A phenylalanine in a loop of the target marked this binding site, with an isoleucine-bearing helix nearby and lysines and arginines around the edges. The target was small ribosomal subunit protein uS4 from Candidatus Aenigmatarchaeota archaeon, possibly a single domain of it, and the binder was an 86-residue minibinder. No experimental measurements entered this work; all structures and binding effects were computational predictions.

Target sequence: MRRFRRRYKKPKTPLDLRRIKEERKIINEYGLKRKKEIWIVESILRRFRERARELIAEKDKEKEKNLIEKLQKLGLLGKESALDDILALSVNDVLNRRLQTIAFKKGFGKTIKQARQLITHGHIAVDGRRIKFPGYLVPAKYENKISWYETSKMKGE

Starting binder: QPLSPLSRARLAALIARIIQAIRENNPKFRDIGIWFAIEFSDFLDENPDPDGEELYGFLEAIREQARLLDPDAAEEFEEEVERAMQ

Structure prediction before any mutation:
């Protein structure tokens, strides 16, 4: 029984090709290991957008405020943001909050991939706590509290 | 300190339950489960025999992030992690 061989030889739409190129570009830019890291971010954004659309329809100001504050704490929204701003968030916005990305921009590592290794090897701390996963989303309050983890080995012992 | 055989067995049980939840296609738990599997795989590649401090530090950081990303699904995920850590 034939499944995809003949239809796979011809791309179904230009969107499929554009998606593949965009994913590869994102992987290289952010130093990711696999496409699933992009798909998780897309899933997170989908949930935020769904919630925002529900709250726009419900017009519940209490729940609206709570959602906006949550995203502000994650560094994804500014002080004077509204529900419509959630709908405008992109994959890049969330990837910019990854510890790997922030550590690299703060000067930890010569490349974004080296920053990933520093984190996985336990050399990076967020507010004094060692965080060993590159996908940790850094809260806004900790953005300027990225540092070397205090060890005798790191200080040249 | 390496993990005890009992702690390793509980960790294997956690992984198996997360894999099963993914196979059952629970949309709330599936996304967090995939995310956990990715981050835990990377953690184990760099720490193939983690001690208790390393493992519990990783799991606590993961739980904090799960609560921020999807509070409803995070409750189920946290219950599974707690069972595995007992």
């Amino acid at each position: 029984m034939r499944r995809f061989r003949r239809r796979y030889k011809k791309p179904k739409t230009p969107l499929d090709l554009r998606r593949i190129k965009e994913e590869r570009k994102i992987i290289n830019e952010y130093g990711l290991k696999r496409k699933k890291e992009i798909w998780i971010v897309e899933s997170i954004l989908r949930r935020f957008r769904e919630r925002a659309r529900e709250l726009i329809a419900e017009k519940d100001k209490e729940k609206e405020k709570n959602l906006i504050e949550k995203l502000q704490k994650l560094g994804l929204l500014g002080k004077e943001s509204a529900l419509d701003d959630i709908l405008a968030l992109s994959v890049n916005d969330v990837l910019n909050r990854r510890l790997q990305t922030i550590a690299f921009k703060k000067g930890f590592g010569k490349t974004i991939k080296q920053a990933r290794q520093l984190i996985t090897h336990g050399h990076i701390a967020v507010d004094g706590r060692r965080i060993k996963f590159p996908g940790y989303l850094v809260p806004a309050k900790y953005e300027n509290k990225i540092s070397w983890y205090e060890t005798s080995k790191m200080k040249g012992e | 300190q390496p993990l005890s055989p009992l702690s390793r067995a509980r960790l294997a049980a956690l992984i198996a339950r997360i894999i099963q939840a993914i196979r059952e296609n629970n949309p709330k738990f599936r996304d967090i489960g995939i995310w956990f599997a990715i981050e835990f795989s990377d953690f184990l590649d760099e720490n193939p025999d983690p001690d208790g401090e390393e493992l519990y530090g990783f799991l606590e950081a993961i739980r904090e992030q799960a609560r921020l990303l999807d509070p409803d699904a995070a409750e189920e995920f946290e219950e599974e992690v707690e069972r595995a850590m007992q």

The binder's second and third helices met around that phenylalanine, target Phe133. Each step made one substitution in the parent, the best design up to that point.

A61E, in helix 3, was disfavored by the calculation. The alanine had rested against target Phe133. Glutamate kept that contact and reached target Ile131, while binder Leu69 gained a backbone hydrogen bond to target Lys70. The additions may have been outweighed by the cost of placing a charge against nonpolar side chains.

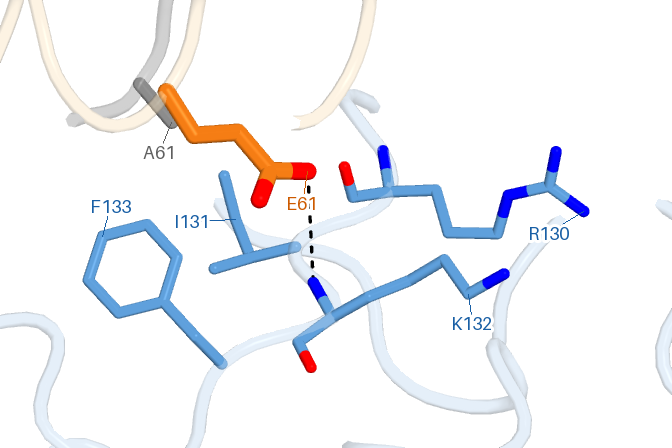
A61E beside target Ile131 and Phe133, with the old side chain gray, the new one orange and target residues blue. In every panel, a dashed line is a polar contact in that particular model; the text counts only contacts that most of the models share.

E46D, in helix 2, left computed binding about level. Both acids lay against target Thr120 and His121, but the shorter aspartate hydrogen-bonded to the threonine instead of the histidine. One polar partner apparently served as well as the other, and the parent was kept.

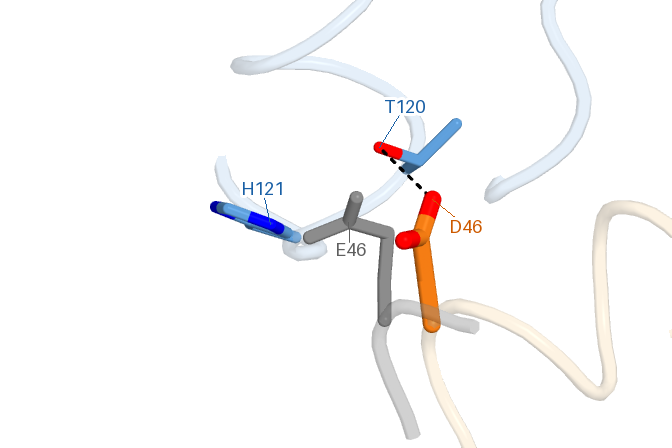
E46D with target Thr120 and His121.

Q65L scored far below the parent. In helix 3, the glutamine had lain across target Phe133, Tyr136 and Leu137 and hydrogen-bonded to the Leu137 backbone. The variant could not be placed reliably on the target. Leucine has no amide, so the missing hydrogen bond was a plausible cause, although its branched shape might also have fitted poorly.

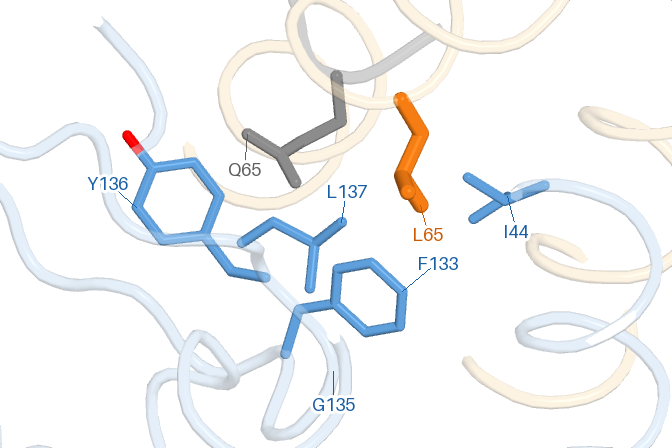
Q65L among target Phe133, Tyr136 and Leu137.

Computed binding went down with N47Q, in the loop after helix 2. The asparagine had leaned on target Lys132 and hydrogen-bonded to it, whereas glutamine only grazed Lys132 and Thr120. The extra methylene probably carried the amide out of bonding position.

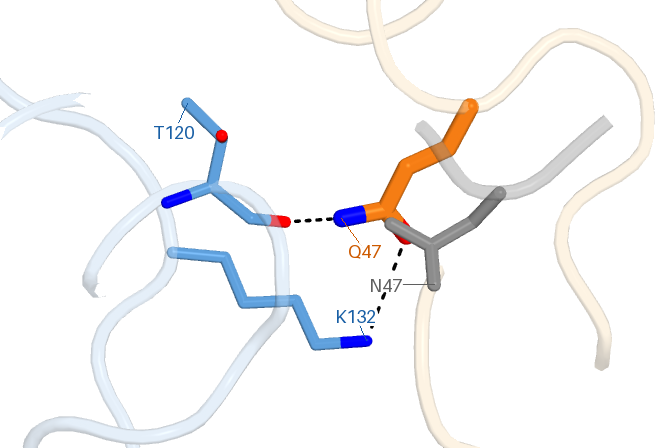
N47Q near target Thr120 and Lys132.

L69E was predicted to impair binding severely. This helix 3 leucine had made a hydrophobic contact with target Ile44, and with glutamate no dependable binding arrangement emerged. A carboxylate likely paid too much to shed its water there, even on a target rich in positive charge.

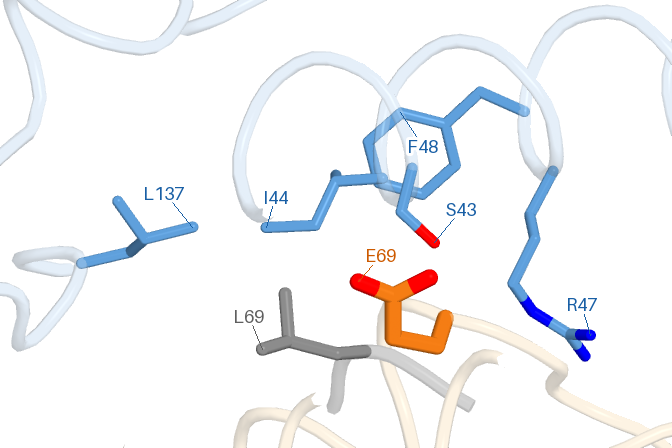
L69E with target Ile44, Arg47 and Phe48.

The calculation strongly favored R23Y, which became the parent. Neither side chain at this helix 1 position held a lasting contact with the target. Elsewhere, binder Phe36 met target Phe133, binder Glu53 formed a salt bridge with target Arg130, and binder Glu54 settled against target Lys132. Tyrosine may have adjusted the helical bundle, or removing a positive charge may have suited the basic target; the contacts did not establish the cause.

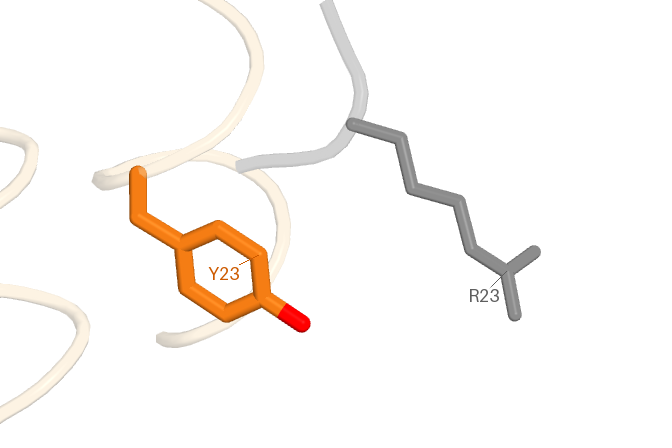
R23Y, with the old binder laid onto the new pose and no target residue near enough to draw.

W35V, in helix 2, was predicted to weaken binding sharply. Tryptophan had spanned target Ile40, Phe133, Gly135 and Leu137, while valine reached only Ile40. Binder Asp31 also lost its hold on target Ser43, and binder Ile38 left target Arg34, though binder Glu46 gained a salt bridge to target Lys33. Valine seemed too small to bridge the target's helix and loop.

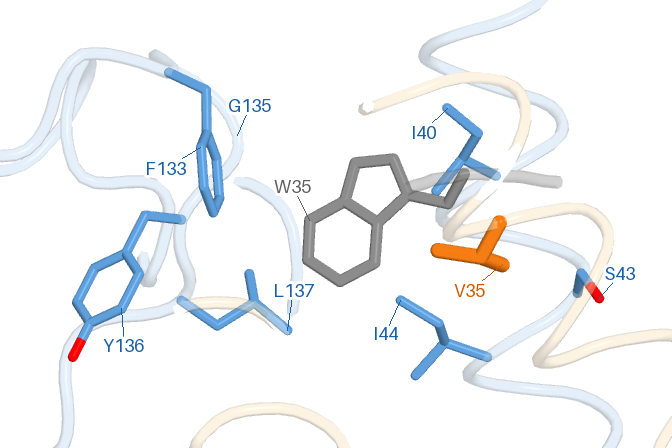
W35V with target Ile40, Phe133, Gly135 and Leu137.

D31Q, also in helix 2, scored below the parent. Aspartate had hydrogen-bonded to target Ser43 and formed a salt bridge with target Arg47; neutral glutamine merely rested on the serine. Binder Lys28 also lost its backbone hydrogen bond to Arg47, and the two positive groups now lay close together. The acid appeared to secure this edge of the interface.

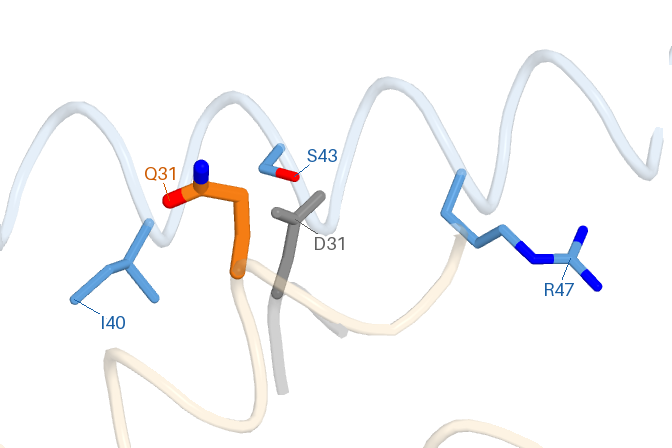
D31Q facing target Ser43 and Arg47.

R67E made little difference to predicted binding, and the parent stayed. The helix 3 arginine had only brushed target Lys70, and the glutamate formed a backbone hydrogen bond with it. Reversing the charge produced no salt bridge, consistent with a peripheral position.

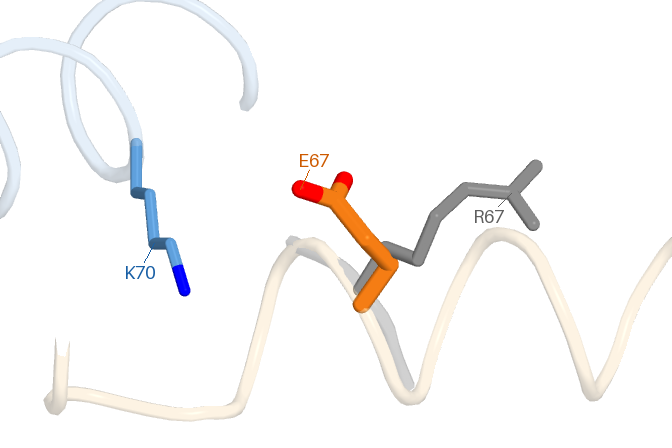
R67E near target Lys70.

Computed binding fell steeply with P27V, in the loop before helix 2. Proline had scarcely reached target Arg47, and valine made no persistent contact. However, binder Lys28 lost its backbone bond to Arg47, binder Asp31 its packing on target Ser43, and binder Trp35 its contact with target Leu137. Proline's constrained backbone probably helped position these neighbors.

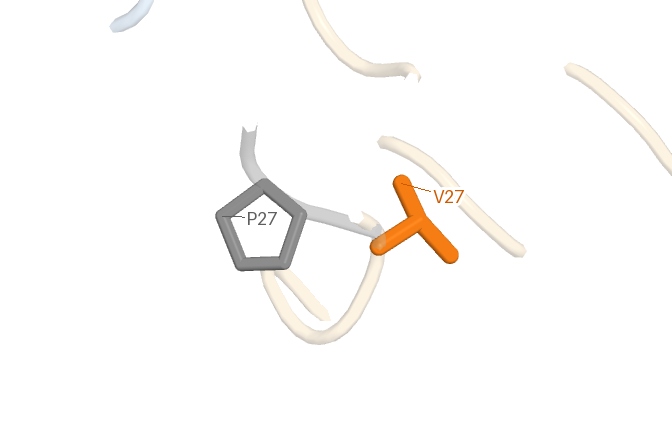
P27V, with no target residue close enough to appear.

D70N, in the loop after helix 3, scored about level with the parent and was not kept. Both residues made a backbone hydrogen bond with target Lys70, which evidently did not need the charge. A salt bridge between binder Glu64 and target Arg129 disappeared without a clear penalty.

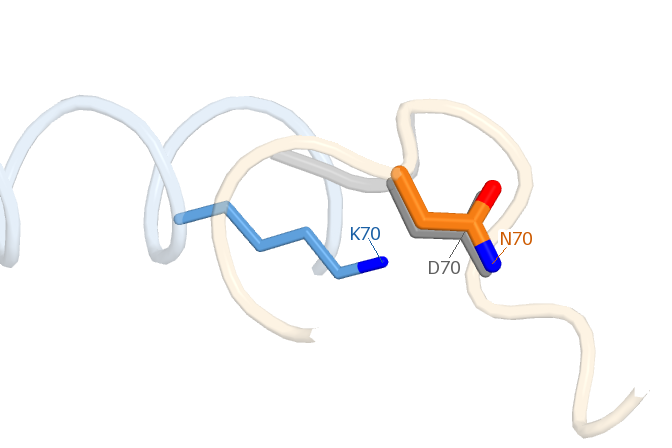
D70N beside target Lys70.

W35F was predicted to strengthen binding and was carried forward alongside R23Y. Phenylalanine gave up tryptophan's contact with target Leu137 but still spanned Ile40, Phe133 and Gly135. Binder Ile32 gained packing on target Arg47, and binder Glu46 paired with target Lys33, as it had in the disfavored valine variant. Together, the variants suggested that position 35 needed enough bulk to bridge helix and loop, with the more compact aromatic ring fitting best.

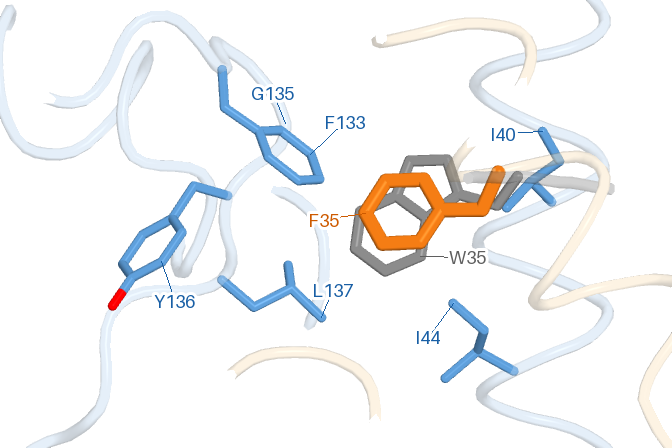
W35F with target Ile40, Phe133, Gly135 and Leu137.

Q20E, in helix 1, was disfavored relative to this new parent. Neither residue engaged the target steadily. Binder Asp31 and Ile32 lost their interactions with target Arg47, and the Glu46 salt bridge to target Lys33 broke. New contacts, including binder Phe35 on target Ile44 and binder Leu68 on target Lys73, apparently did not compensate. How the substitution caused these shifts was unclear, but added negative charge was not automatically helpful.

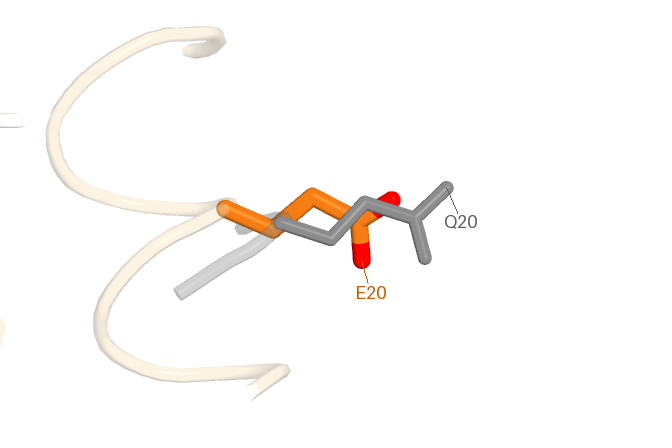
Q20E, with no target residue within drawing range.

Computed binding hardly moved with I34D, so isoleucine remained. Aspartate preserved this helix 2 position's contact with target Ile40 and added packing and a salt bridge with target Lys36. Binder Ile32 lost target Arg47, and binder Glu46 lost target Lys33. The gains and losses may have cancelled, with the lysine making a charge tolerable here.

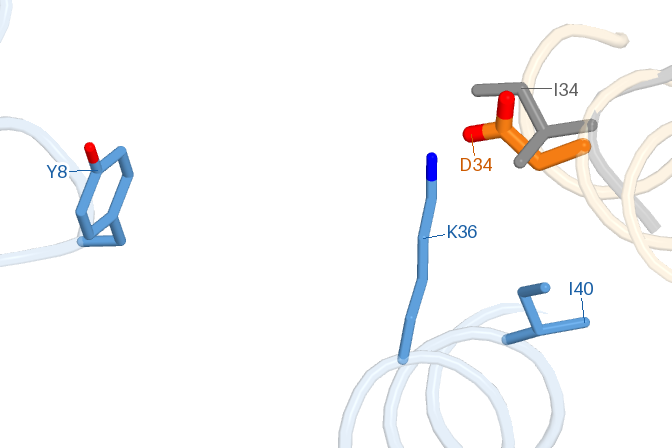
I34D with target Lys36 and Ile40.

I38L was neither favored nor disfavored, and was set aside. Both helix 2 side chains lay against target Arg34, Lys36 and Ile40, although binder Asn47 lost a hydrogen bond to the backbone of target Thr120. The long aliphatic stems of arginine and lysine seemed to accept either isomer.

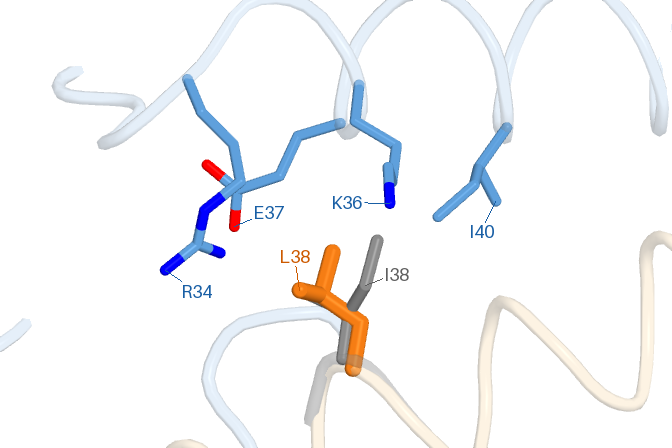
I38L against target Arg34, Lys36 and Ile40.

A16G left predicted binding essentially unchanged and was not adopted. This helix 1 position had no stable target contact with either residue. Glycine tends to destabilize helices, but no such cost was evident in the outcome.

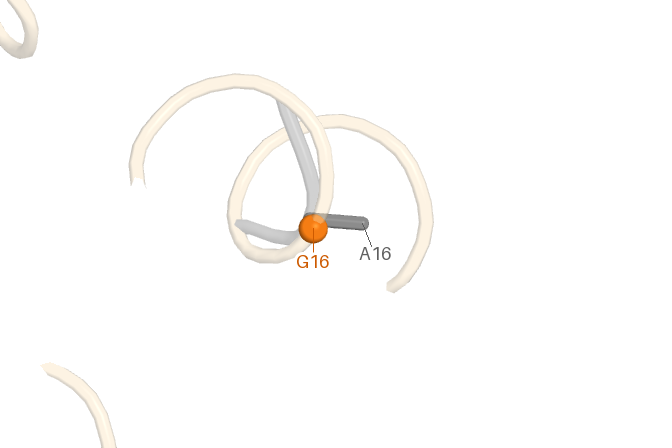
A16G, with no target residue near enough to show.

The best design carried R23Y and W35F. It scored far above the starting binder, and its interface was predicted with confidence.

Final binder: QPLSPLSRARLAALIARIIQAIYENNPKFRDIGIFFAIEFSDFLDENPDPDGEELYGFLEAIREQARLLDPDAAEEFEEEVERAMQ

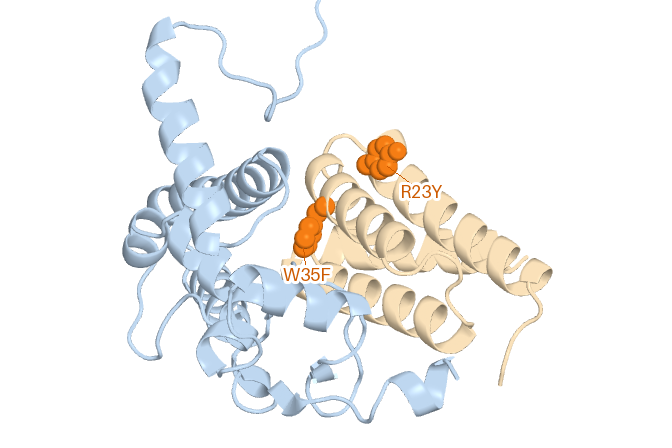
The whole final complex, with the target pale blue, the binder pale orange and side chains that differ from the start as orange spheres.

Overall, the predictions favored a largely nonpolar center around target Phe133, Ile40 and Ile44. Binder position 35 needed an aromatic ring, preferably phenylalanine, while Ala61 and Leu69 were preferred to acids. Binder Phe36, Phe58 and Ile62 also surrounded Phe133 but were not varied. Around this center, the calculation favored precisely placed polar groups on the binder: Gln65 for the target's Leu137 backbone, Asp31 for its Ser43 and Arg47, and the short amide of Asn47 for its Lys132. Binder Pro27 and Tyr23 were favored despite little or no direct contact, while positions 16, 34, 38, 46, 67 and 70 tolerated the substitutions tried. The changes to avoid, by these predictions, were putting charge against the nonpolar center, shrinking the side chain at 35 to valine, removing or lengthening the anchoring polar groups, replacing the loop proline, and adding acids merely because the target was basic.